# Single-residue changes in a minibinder against an Rpn family protein

The starting design is a 75-residue minibinder that lays a strand alongside a strand of its target and sets a helix against an adjoining hydrophobic surface. The target is an Rpn family recombination-promoting nuclease/putative transposase from Microcystis aeruginosa. All structures and binding outcomes here are predicted, not measured.

Target sequence: MSPSELSLEPIRADALILLESDQMILHLEFQTDSDPKMSFRMLDYRTRVYRRFPKKTMRQVVIYLKETSSPLVQENAFILPNTRHEYEVLRLWEIAAEEMLGLSGFLPLANLGKTSNRPEILRQVAAKIDNIEGRTEKSNLAAATAILAVLVFK

Starting design: GEIRVYFESEDLSFSFTVKPSGSPKDTLEEIYKKAEKKAKKKAKKKKNKKEIKLPKLKLDIVFFAIDFFGLDEIL

Binder Arg4, Tyr6 and Glu8 form backbone hydrogen bonds with target Glu20, Leu18 and Leu16, respectively. The binder's second helix contacts the target from Lys56 to Phe69, and the following loop adds Leu71 and Ile74. Each mutant is compared with the working design, the best one so far.

## F64I

F64I seems inconsequential for predicted binding. In the binder's helix, Phe64 reaches target Leu90, Ile95, Met100, Leu103, Phe106 and Leu109, whereas isoleucine keeps only the last two. A smaller hydrophobic side chain apparently suffices, but the working design retains Phe64.

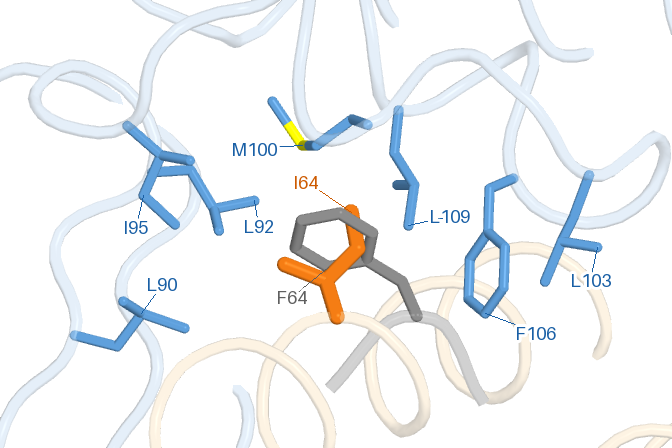
F64I near target Phe106 and Leu109, with the old side chain gray, the new one orange and target residues blue. Dashes in these pictures mark polar contacts in a single prediction; some don't hold up in repeat predictions, and the text doesn't count them.

## F68V

Versus the working design, F68V is probably an equally good binder. One helical turn beyond position 64, Phe68 rests against target Leu90 and Ile95, while the shorter valine makes no consistent contact. That packing appears dispensable, though the change is not kept.

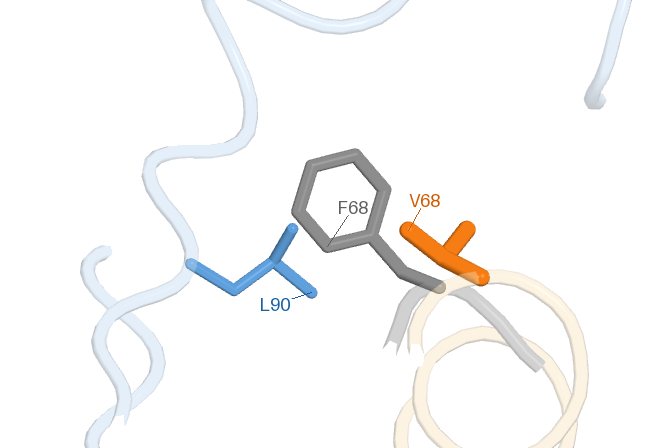
F68V near target Leu90.

## L59D

In a word, the prediction for L59D is worse, and by a wide margin. Leu59, in the binder's helix, only grazes target Ile17, yet the mutant cannot be placed reliably on the target. So slight a contact does not explain the loss. Leucine may support the binder's own fold, which a charged residue with low helix propensity could disturb.

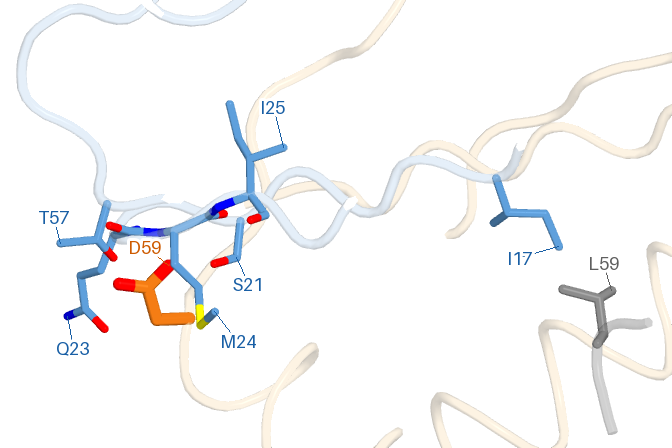
L59D near target Ile17 and Met24.

## K56L

The predicted outcome of K56L for target engagement is essentially no change. Lys56, in the helix, lies against target Asn140, and leucine has no lasting partner. Nearby contacts shift in both directions with no net benefit, so Lys56 stays.

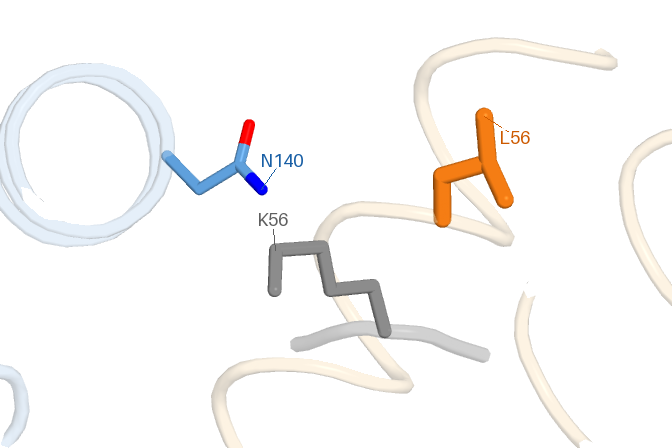
K56L near target Asn140.

## L71M

Introducing L71M gives tighter predicted binding. In the loop after the helix, methionine meets the same target residues as leucine, Leu26 and Arg59. Elsewhere, binder Asp60, Ala65 and Ile66 gain contacts with target Phe106, Phe30 and Leu19, respectively, while two interactions with target glutamates lapse. The flexible, unbranched side chain may let the helix settle more comfortably. L71M enters the working design.

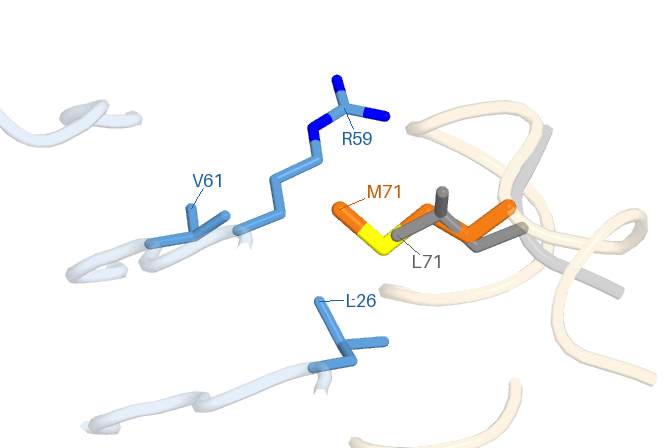
L71M near target Leu26, Arg59 and Val61.

## E8D

Engineered into the working design, E8D is predicted to loosen binding sharply. Glu8, in the binder's strand, pairs its backbone with target Leu16 and also lies against that residue. With aspartate, no dependable binding arrangement emerges. The charge is unchanged, so the likelier causes are aspartate's shorter reach and poor suitability for strands.

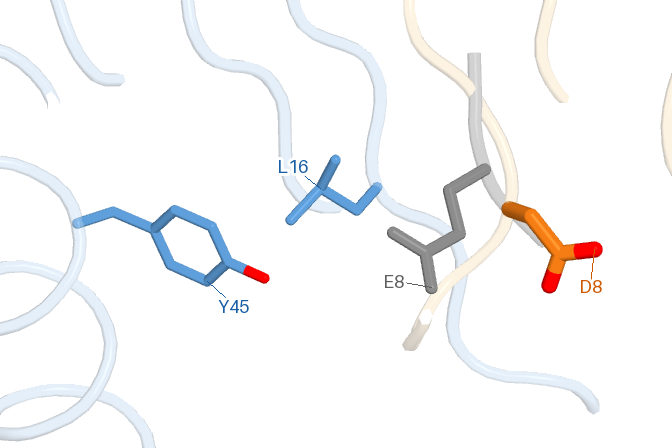
E8D near target Leu16 and Tyr45.

## K56E

K56E appears to matter little for predicted binding. Glutamate gives up the contact between Lys56 and target Asn140, while binder Lys53 gains a hydrogen bond to that asparagine. Tolerance of a charge reversal suggests that position 56 need not be positive. The change is not adopted.

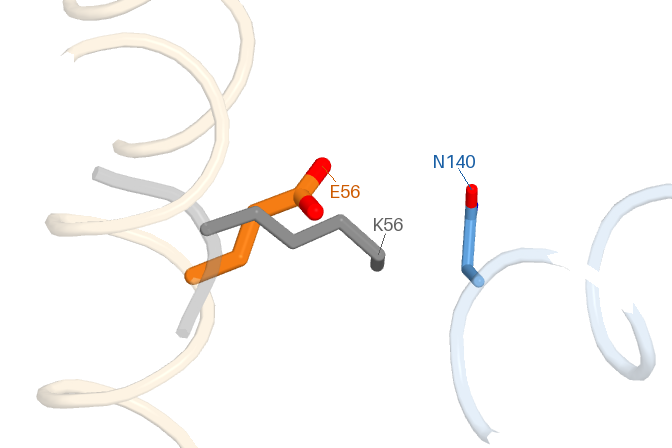
K56E near target Asn140.

## F64L

The F64L mutant probably binds about as well as the working design. Phe64 here touches target Leu92, Met100 and Leu109, whereas leucine touches Gly105, Phe106 and Leu109. As with isoleucine, an aliphatic side chain seems adequate on this hydrophobic patch. Phe64 remains.

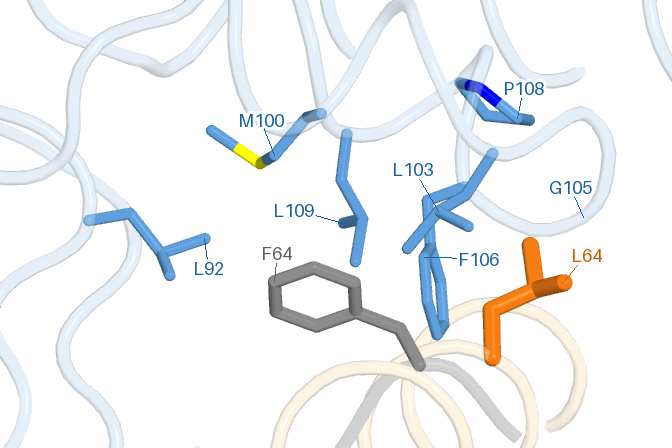
F64L near target Met100, Phe106 and Leu109.

## K58E

The predicted effect of K58E is best summed up as neutral. Lys58, in the helix, lies against target Ala13 and Ala15, and glutamate against Ala15 and Phe30. Both probably meet these nonpolar partners through their methylene groups, making the sign of the charge unimportant. The working design is unchanged.

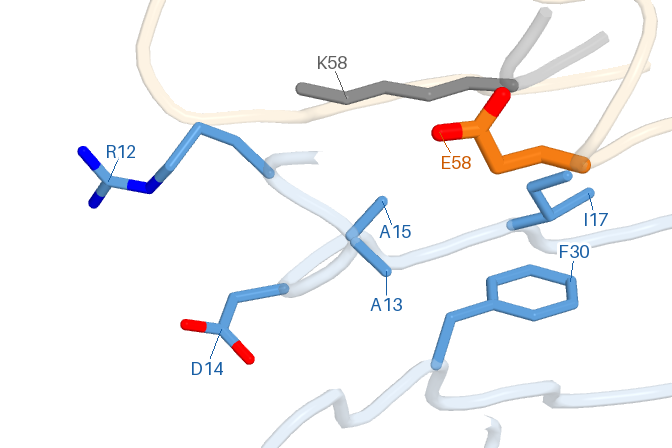
K58E near target Ala13, Ala15 and Phe30.

## K58H

For K58H, the computed outcome is improved engagement of the target. Histidine keeps lysine's contacts with target Ala13 and Ala15, adds Phe30, and forms a hydrogen bond to the Ala13 backbone. Other contacts along the helix are both gained and lost. A flat ring with polar nitrogens plausibly suits a site where exposed backbone borders hydrophobic side chains. K58H joins L71M in the working design.

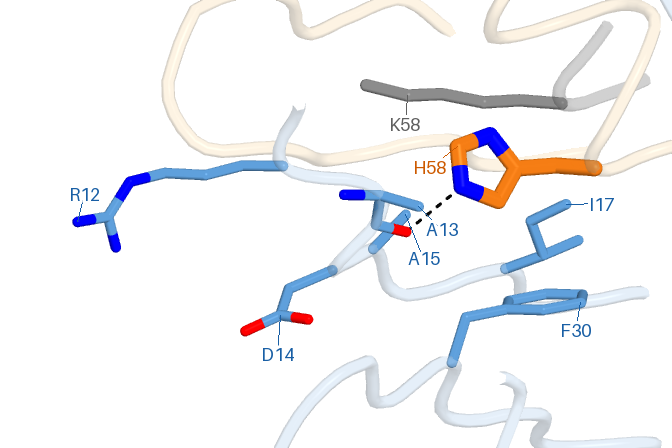
K58H near target Ala13, Ala15 and Phe30.

## K56Y

With K56Y introduced, predicted binding holds steady. Lys56 now both touches and hydrogen-bonds to target Asn140, which tyrosine merely brushes. Aliphatic, acidic and aromatic replacements have fared alike, suggesting that this side chain contributes little. Lys56 is retained.

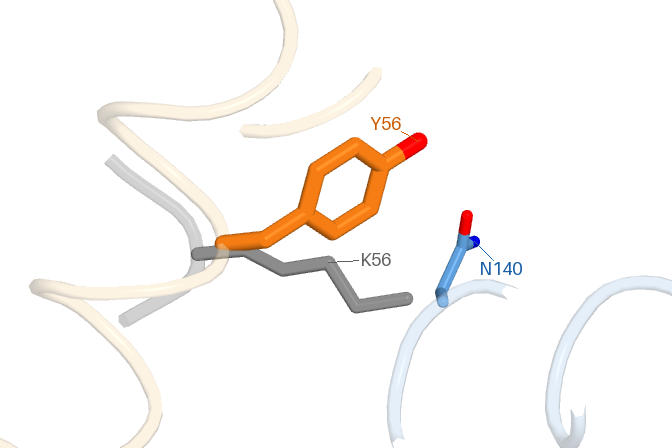
K56Y near target Asn140.

## R4K

Built into the working design, R4K tightens predicted binding. Lysine preserves the backbone hydrogen bond from this strand position to target Glu20 and additionally packs against that residue. Both side chains are positive, so the slimmer lysine may simply fit better beside the glutamate. The gain comes despite lost contacts between binder Lys56 and target Asn140, and binder Phe64 and target Met100. R4K is carried forward.

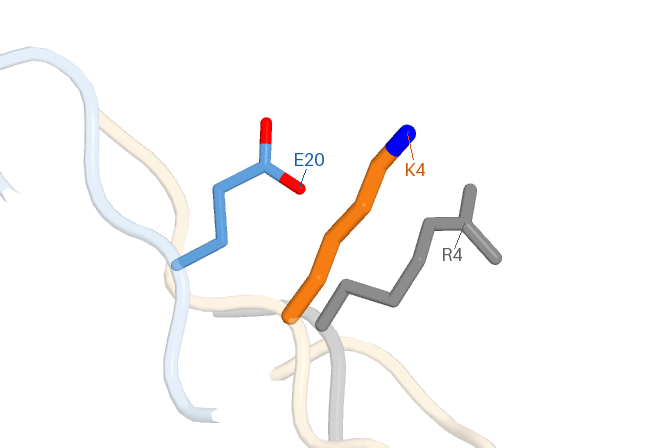
R4K near target Glu20.

## F7Y

F7Y seems to have little bearing on predicted binding. Either ring extends from the binder's strand onto target Ala15 and Ile17. The added hydroxyl is accommodated but finds no hydrogen-bonding partner on the target, and Phe7 stays.

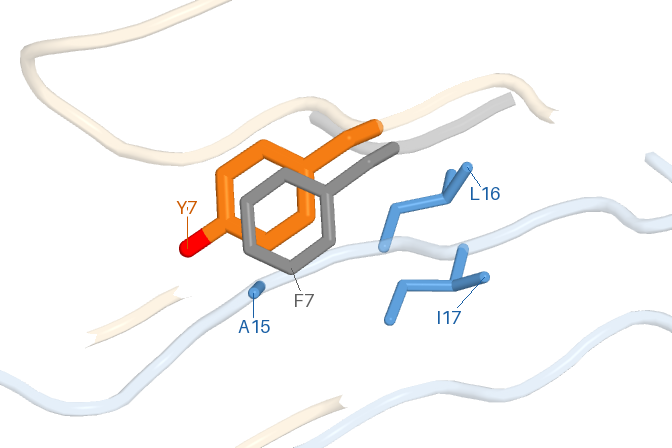
F7Y near target Ala15 and Ile17.

## M71F

Versus the working design, M71F is probably the weaker binder. Met71 now contacts target Leu26, Arg59 and Val61, and phenylalanine reaches the same three. However, binder Phe69 loses its backbone hydrogen bond to target Arg59, although contacts appear elsewhere. The rigid ring may fit this site less readily than methionine, which is kept.

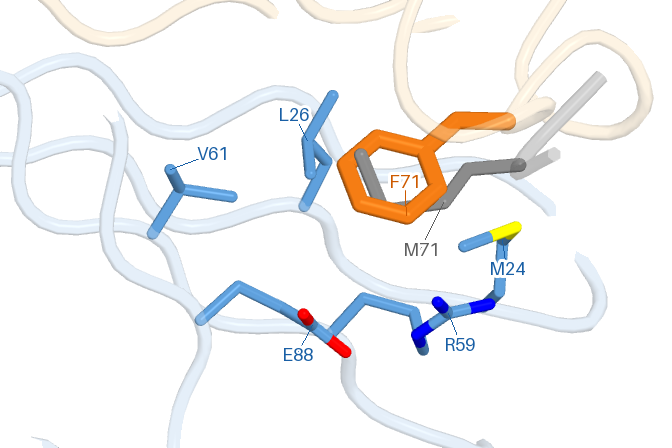
M71F near target Leu26, Arg59 and Val61.

## Y6F

In short, Y6F is predicted to be neutral. Phenylalanine maintains tyrosine's backbone pairing and packing with target Leu18 and also touches Leu16. The hydroxyl appears unnecessary at this strand position, but removing it brings no advantage, so Tyr6 remains.

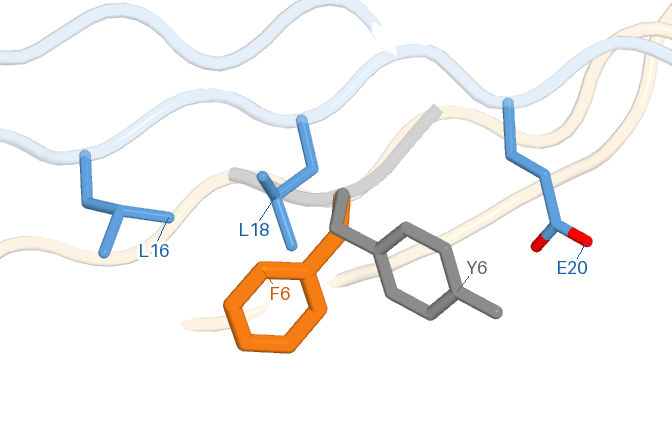
Y6F near target Leu16, Leu18 and Glu20.

## H58Q

The predicted result of H58Q is a loss of target engagement. His58 packs against target Ala13, Ala15, Ile17 and Phe30, and glutamine against only Ala15 and Phe30. Both hydrogen-bond to the Ala13 backbone, suggesting that this bond alone does not account for histidine's advantage and that ring packing matters. His58 stays.

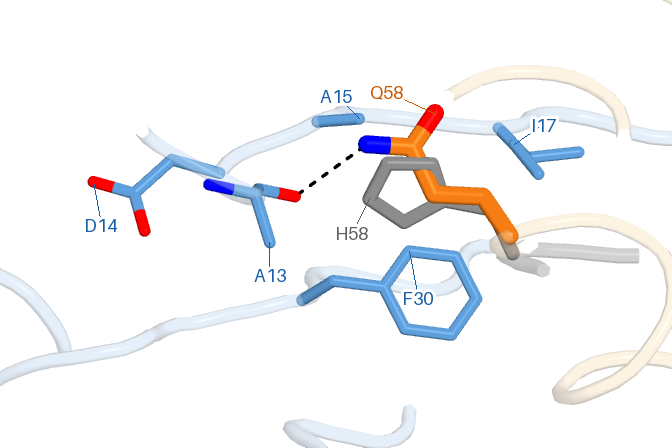
H58Q near target Ala13, Ala15, Ile17 and Phe30.

## I3E

Introducing I3E leads to much looser predicted binding. Ile3, in the binder's strand, makes only marginal contact with target Glu20, and the mutant has no reliable placement. Repulsion between the glutamates is possible, as is the loss of a hydrophobic side chain that steadies the binder's fold. The contacts cannot distinguish these explanations, and the change is discarded.

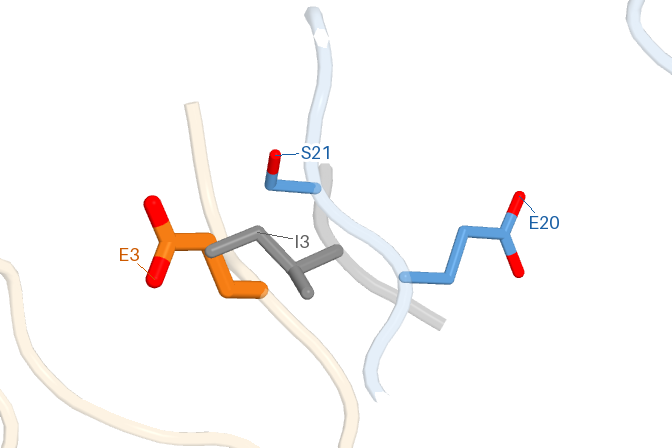
I3E near target Glu20 and Ser21.

## The final design and the target's preferences

The best design carries R4K/K58H/L71M. It is predicted to bind far better than the starting design, and its interface is modelled with confidence.

Final design: GEIKVYFESEDLSFSFTVKPSGSPKDTLEEIYKKAEKKAKKKAKKKKNKKEIKLPKLHLDIVFFAIDFFGMDEIL

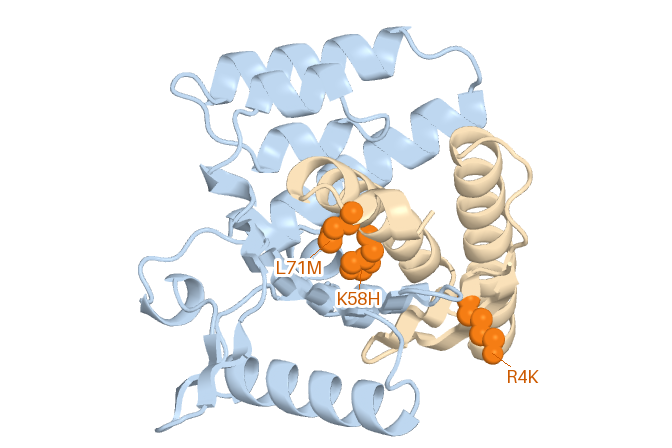
The final complex, with the target pale blue, the binder pale orange and side chains that differ from the start as orange spheres.

The predictions favor a binder strand paired through positions 4, 6 and 8 with target Glu20, Leu18 and Leu16. Lysine is preferred to arginine at 4, and glutamate strongly preferred to aspartate at 8. Phenylalanine and tyrosine both serve at 6 and 7.

In the helix, the predictions favor histidine at 58, where it can both bond to the target's Ala13 backbone and pack against Ala15, Ile17 and Phe30. Binder Ile61, Val62, Ile66, Phe69 and Ile74 supply further hydrophobic contacts, although they are not varied here. At loop position 71, flexible methionine suits target Leu26, Arg59 and Val61 better than leucine or phenylalanine. Positions 64 and 68 accept the smaller hydrophobic residues tried, and 56 tolerates diverse chemistry.

The predictions argue most strongly against aspartate at 8 and against acidic replacements for binder Ile3 and Leu59, even though those two residues scarcely contact the target.